Mutations in an antibody Fv designed against an Allomuricauda Lacal_2735 family protein

This largely helical site posed a problem of mixed chemistry. Leucines and aromatic rings, which favor burial, lay among glutamates and an arginine, which are costly to bury without polar partners. The target was a Lacal_2735 family protein from Allomuricauda, possibly a single domain of it.

Target: MFNFLRNKPDCPPLCQLDQLYKHTISKLPINEKIAYCERLLESSRFQLSHSCPKKDLGHFKNLVLAAEAELQQLRSIR

Starting Fv: VH: QVQLVQSGAELKKPGSSVKVSCKASGYTFTGPYINWVKQAPGQGLEWIGRINLNNGKTHYNQDFKDKATLTVDKSTNTAYMELSSLRSEDTAVYYCAREWAIILDDWGQGTLVTVSS VL: DIQMTQSPSTLSASVGDRVTITCKASENINKWLSWYQQKPGKAPKLLIYGASLLQTGVPSRFSGSGSGTDFTLTISSLQPDDFATYYCGQVRSDPYTFGQGTKVEVK

Predicted structure:
Amino acid sequence: MFNFLRNKPDCPPLCQLDQLYKHTISKLPINEKIAYCERLLESSRFQLSHSCPKKDLGHFKNLVLAAEAELQQLRSIR
Amino acid sequence: QVQLVQSGAELKKPGSSVKVSCKASGYTFTGPYINWVKQAPGQGLEWIGRINLNNGKTHYNQDFKDKATLTVDKSTNTAYMELSSLRSEDTAVYYCAREWAIILDDWGQGTLVTVSS
Amino acid sequence: DIQMTQSPSTLSASVGDRVTITCKASENINKWLSWYQQKPGKAPKLLIYGASLLQTGVPSRFSGSGSGTDFTLTISSLQPDDFATYYCGQVRSDPYTFGQGTKVEVK
């Protein structure tokens, strides 16, 4: 009964891409999550615009999309 | 496989200035920030500041705002730290460190700056 | 500025010992704490980030724990390669600040 009332996902899609977010940041207060996602987004975008090996291109594109989605969600409920 | 290569040791007189370089090579995962850290002989670590390699934005430790100037040459992926009005207490090893999403994951080999008369 | 205080300042240990180093922050830094290892003449090396996550290539005998203001680095069975100075560092807010270091030396 108690778990039924708390049926939100354990971890957003970003957790599948970022170990620090999965294990640590996702459990922090909302302002800390936002701050981290902004820095992660900045880092991921930098990598896409600089010397990114083609084999890693998909990963960084997915990080940008996931961080943007997480930021949008977090900002909507703050 | 990731290397931050810093310029060589410097021997300077009081009142002069020095410019230390930090160049990234062989990167696979990197963020846009290079941080600078001072380690005086036998002492701990002191953060100087960081610079964004993409847009040149800087963040300084207030204690170093009048001592250090951070710049970047985006075309060569090289960060620079200039120390002005050198004094004996500026004698230290200076490290650059790359930052991925607030994690200082790779450090350069260090640059010894010695200030003596 | 957030002050980081490590203890002990120096620790004598033998190979095989369990080593524990503590780090205390002057205010809440949540989990924004990293641990670094430094050997003489070498740059600091990141061991642990986010208080408890092991950096790639770091042996599993290293572990970190804590949240808020009190943090611990543990070496479960000290190896010859582990004699070094260890620093904690916070990245919660500018300026980033470090503990004064803990030298782990041969007993």

All structures and outcomes were computed, not measured, and real binding may differ. Residues were numbered sequentially along each chain, not by an antibody scheme. Each variant was built on and compared with the template, the best design at that point.

Variant 1. Predicted affinity following heavy I103N and light R92N turned out much lower. In the template, heavy I103 in CDR-H3 packed against target L20, and light R92 in CDR-L3 formed a salt bridge with target E32. Asparagine offers neither a hydrophobic surface nor a charge, so either loss may have mattered. The variant could not be placed reliably.

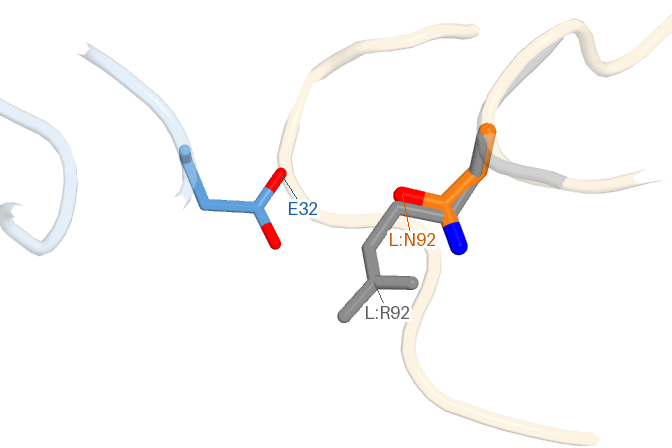
Light R92N near target E32, with the variant laid onto the template's pose (old side chain gray, new orange, target residues blue). In every panel, a dashed line is a polar contact in that particular model; only those that persist from model to model count as bonds in the text.

Variant 2. With heavy P32Y and L53R, the binder was expected to bind far less tightly. Heavy P32 in CDR-H1 had nestled against target E42, S43 and F46, and heavy L53 in CDR-H2 also touched that phenylalanine. No dependable pose emerged, but tyrosine may have crowded the helix, while arginine put a charge where a hydrophobic contact had been.

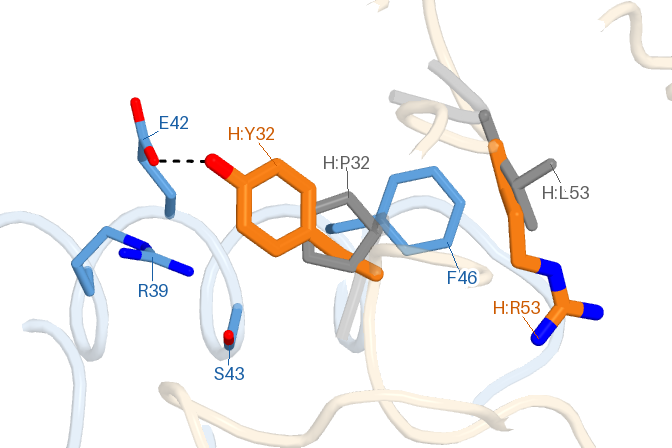
Heavy P32Y and L53R with target R39, E42, S43 and F46.

Variant 3. The mutations were heavy F29N and P32M, and the modelled hold on the target was much looser. Heavy F29 in CDR-H1 had only grazed target Q47, though its ring may have supported the loop. Methionine again placed a longer side chain at heavy 32. The binding geometry was uncertain, and the two effects could not be separated.

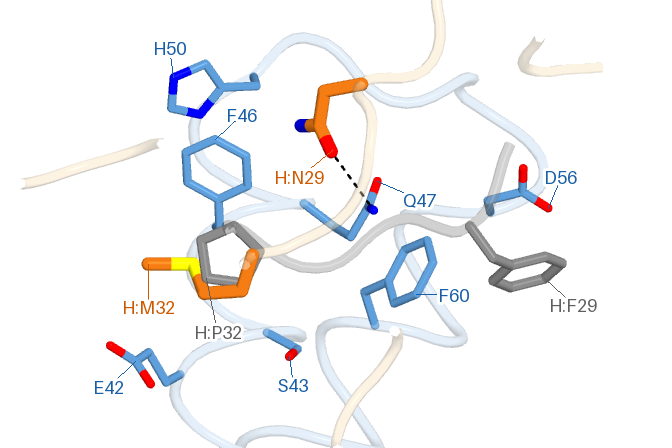
Heavy P32M and F29N with target E42, S43, F46, Q47 and nearby residues.

Variant 4. Put simply, heavy T28G and G31S made the binder stick more tightly in the prediction. Heavy T28 in CDR-H1 had scarcely reached target Q47, whereas the glycine backbone hydrogen-bonded to Q47 and to the backbone of target S51. Heavy Y27 gained a bond to the target C52 backbone, although light Y96 lost one to target R39. Heavy 31 remained marginal, near target F46. Glycine's flexibility may have let the loop approach more closely, but neither mutation was tested alone. This variant became the template.

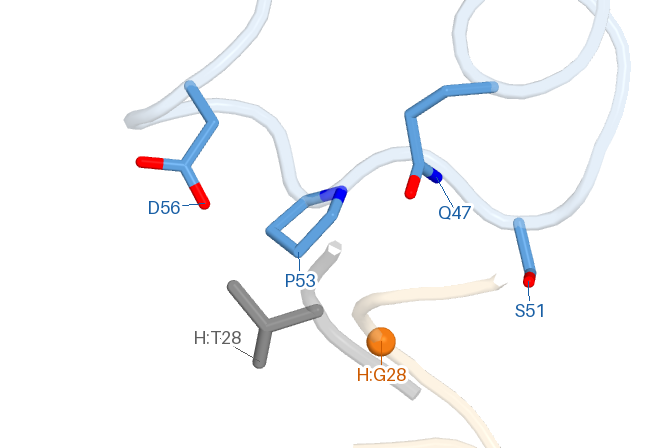
Heavy T28G with target Q47, S51, P53 and D56.

Variant 5. Introducing heavy E99S and A101P, both in CDR-H3, lowered predicted binding. Serine lost the salt bridge from heavy E99 to target R39 and found no lasting replacement. Proline kept the packing of heavy A101 on target Y36, R39 and L40, but not its backbone hydrogen bonds to R39 and S43, consistent with proline's lack of an amide hydrogen. Heavy Y27, Y33 and W100 also lost contacts.

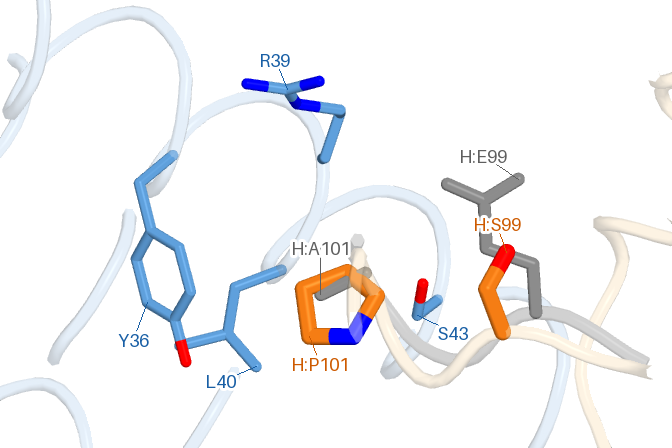
Heavy A101P and E99S with target Y36, R39, L40 and S43.

Variant 6. Computed affinity following heavy G28F and E99D fell sharply, and no pose was credible. Phenylalanine may have obstructed the backbone approach of heavy G28 to target Q47 and S51. Aspartate kept the charge of heavy E99 but, being shorter, may have reached target R39 poorly.

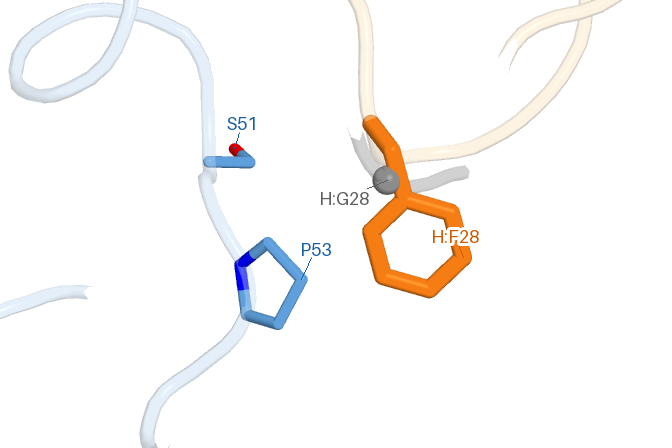
Heavy G28F with target S51 and P53.

Variant 7. With heavy N54S and I103L, the binder was expected to bind less tightly. Serine in CDR-H2 still lay against target F46, as asparagine had, while leucine only brushed target L20, where isoleucine had packed. These modest differences did not establish which mutation was responsible.

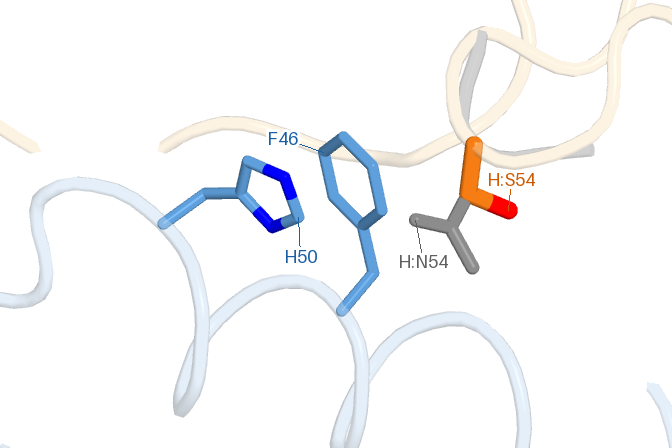
Heavy N54S with target F46 and H50.

Variant 8. Heavy P32Y was paired with heavy I102L, and the predicted hold was far looser. Heavy I102 in CDR-H3 had rested on target Y36 and R39, and leucine changed its branching. No trustworthy pose was available, but another steep decline with a large residue at heavy 32 suggested limited room against target E42, S43 and F46.

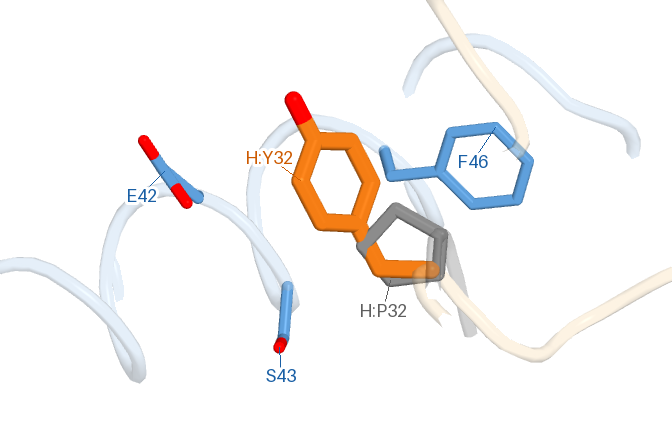
Heavy P32Y with target E42, S43 and F46.

Variant 9. Heavy N52G and light L53S made the modelled binder stick less tightly. Glycine removed the hydrogen bond from heavy N52 to target E42. In CDR-L2, light L53 had covered target L20 and H23, whereas the small, polar serine merely skimmed L20 and T24. Heavy Y27 and G28 also lost their hydrogen bonds, and new packing by heavy F29 and light N30 apparently did not compensate.

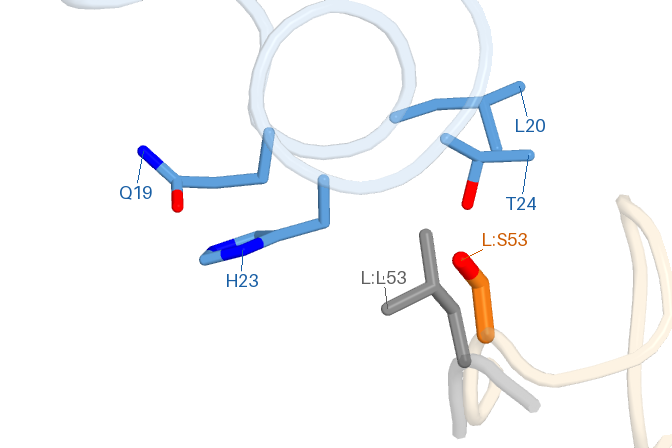
Light L53S with target Q19, L20, H23 and T24.

Variant 10. Introducing heavy Y27L and I103L raised predicted binding. Heavy Y27 had packed on target S51 and P53 and bonded to the C52 backbone; leucine packed on S51 and bonded to it through its own backbone. Heavy F29 left target F60 for F46 and took over backbone bonding to S51 as heavy G28 lost its bonds. Heavy W100 gained a hydrogen bond to target Q47. Since heavy L103 made no steady contact, the resettling of CDR-H1 was the likelier, though unproven, explanation. Both mutations were carried forward.

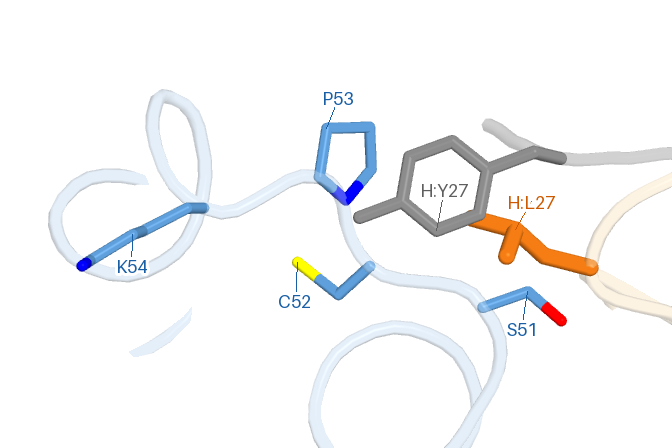
Heavy Y27L with target S51, C52, P53 and K54.

Variant 11. Expected affinity following heavy A101G and light Y96H was much lower. In this template, heavy A101 packed on target L40 and bonded through its backbone to S43, while light Y96 in CDR-L3 again bonded to target R39. Glycine may have loosened the loop, and histidine may have been too short, but the pose was too uncertain to tell.

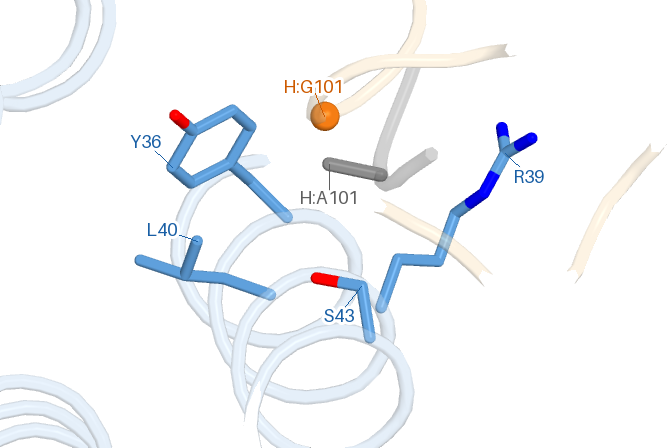
Heavy A101G with target Y36, R39, L40 and S43.

Variant 12. With light N30A and W32L, both in CDR-L1, the binder was expected to bind more tightly. Both original residues had hydrogen-bonded to target E32. Light N30 had also packed on target L28, which alanine hardly reached. Light W32 had lain on target A35, Y36 and R39, whereas leucine settled against L20, T24 and I25. Heavy Y33, W100 and A101 gained packing, although heavy F29 and W100 lost hydrogen bonds. A better hydrophobic fit plausibly outweighed the polar losses, and the pair entered the template.

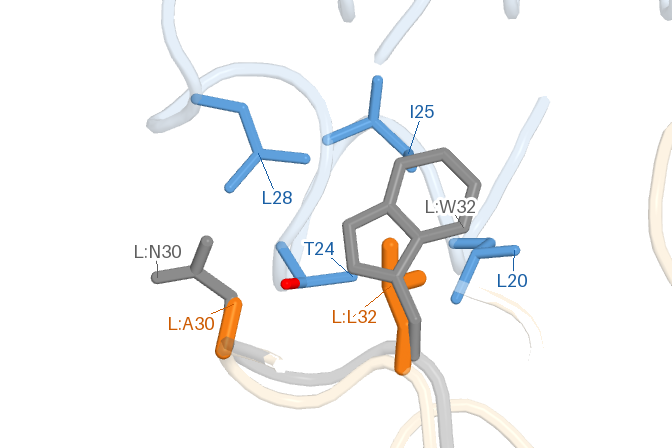
Light W32L and N30A with target L20, T24, I25 and L28, with the old binder laid onto the new pose.

Variant 13. The mutations were heavy F29Y and light G50S, and the computed hold was essentially unchanged. The heavy 29 ring moved from target F46 to P53, D56 and F60, hydrogen-bonding to D56. In CDR-L2, where glycine had grazed target L20, serine bonded to T24. Heavy T30 gained contacts, but heavy L27 lost its bond to target S51 and light L32 its packing on L20. Gains and losses seemed to cancel, and the template was retained.

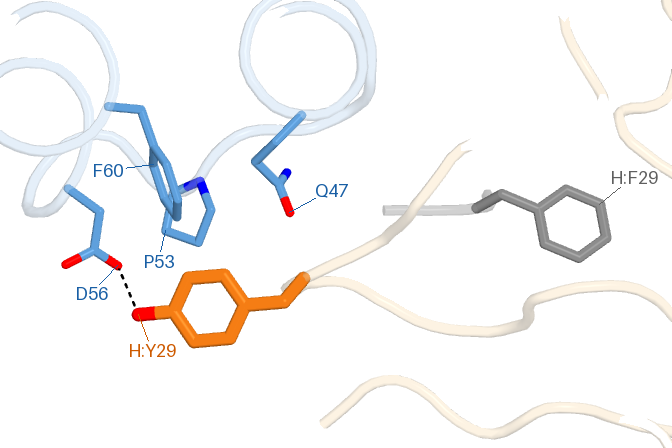
Heavy F29Y with target Q47, P53, D56 and F60, with the old binder laid onto the new pose.

Variant 14. Heavy R50D and light L32D made the binder stick far less tightly in the model, which gave no convincing pose. Heavy R50 in CDR-H2 had sat near the like-charged target R39, so aspartate might have relieved repulsion. Light D32, however, put a charge where leucine had met target L20, T24 and I25. That burial was a plausible cause, but the charge reversal could not be judged separately.

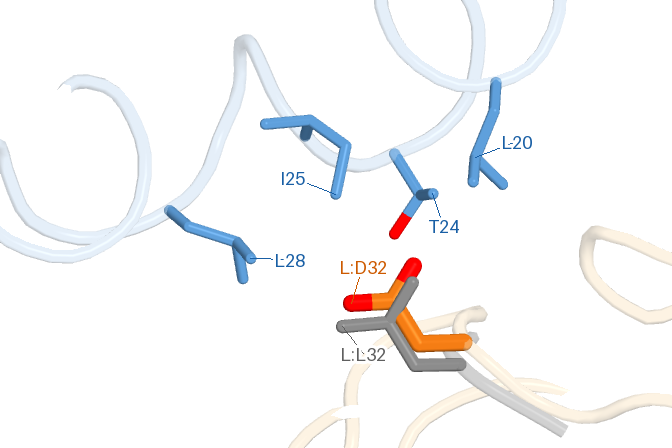
Light L32D with target L20, T24, I25 and L28, with the variant laid onto the template's pose.

Variant 15. Introducing heavy P32A and A101P left predicted binding about intact. Alanine kept only target F46 among the former partners of heavy P32. Proline at heavy 101 again packed on target Y36, R39 and L40 without the backbone bonds. Heavy G28, F29 and T30 gained contacts as heavy L27 and F29 lost others. This tolerance suggested that the decline in variant 5 owed more to heavy E99S. Neither mutation was kept.

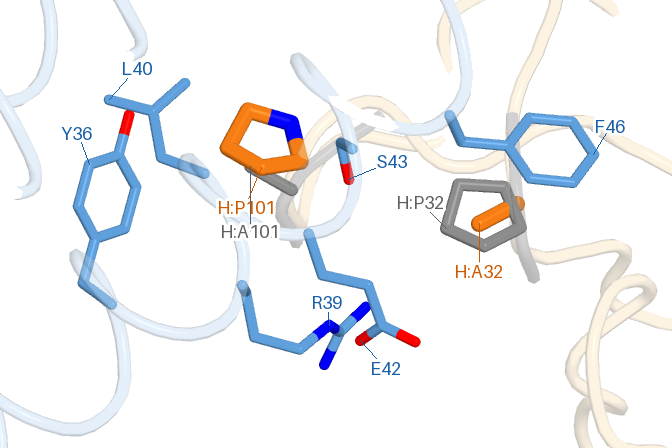
Heavy A101P and P32A with target Y36, R39, L40, E42, S43 and F46.

The best design was variant 12, carrying heavy Y27L, T28G, G31S and I103L with light N30A and W32L. It had a confidently modelled interface and was predicted to bind far more tightly than the starting Fv.

Final Fv: VH: QVQLVQSGAELKKPGSSVKVSCKASGLGFTSPYINWVKQAPGQGLEWIGRINLNNGKTHYNQDFKDKATLTVDKSTNTAYMELSSLRSEDTAVYYCAREWAILLDDWGQGTLVTVSS VL: DIQMTQSPSTLSASVGDRVTITCKASENIAKLLSWYQQKPGKAPKLLIYGASLLQTGVPSRFSGSGSGTDFTLTISSLQPDDFATYYCGQVRSDPYTFGQGTKVEVK

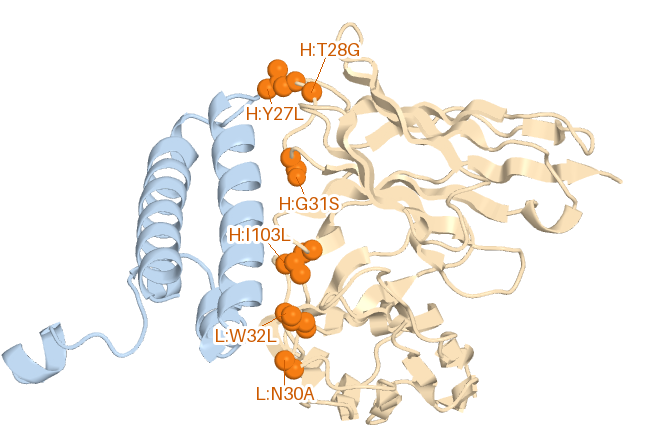
The final complex, with the target pale blue, the binder pale orange and side chains differing from the start as orange spheres.

Because mutations came in pairs, preferences at single positions remained inferences. The predictions favored a hydrophobic center, with heavy W100 on target L40 and F60 and heavy A101 and I102 against target Y36. Beside it, they favored nonpolar side chains at light 32, light 53 and heavy 103, covering the target from Q19 to I25. The target's charges were met by heavy E99 at R39, light R92 at E32, and hydrogen bonds from heavy Y33 and N52 to E42. In CDR-H1, the favored residues were leucine at heavy 27 beside target S51, glycine at 28, an aromatic ring at 29 and a compact residue at 32. The predictions argued against bulk at heavy 28 or 32, shortening heavy E99, removing the light R92 charge, and placing polar or charged side chains against the target L20 patch in place of leucine or isoleucine.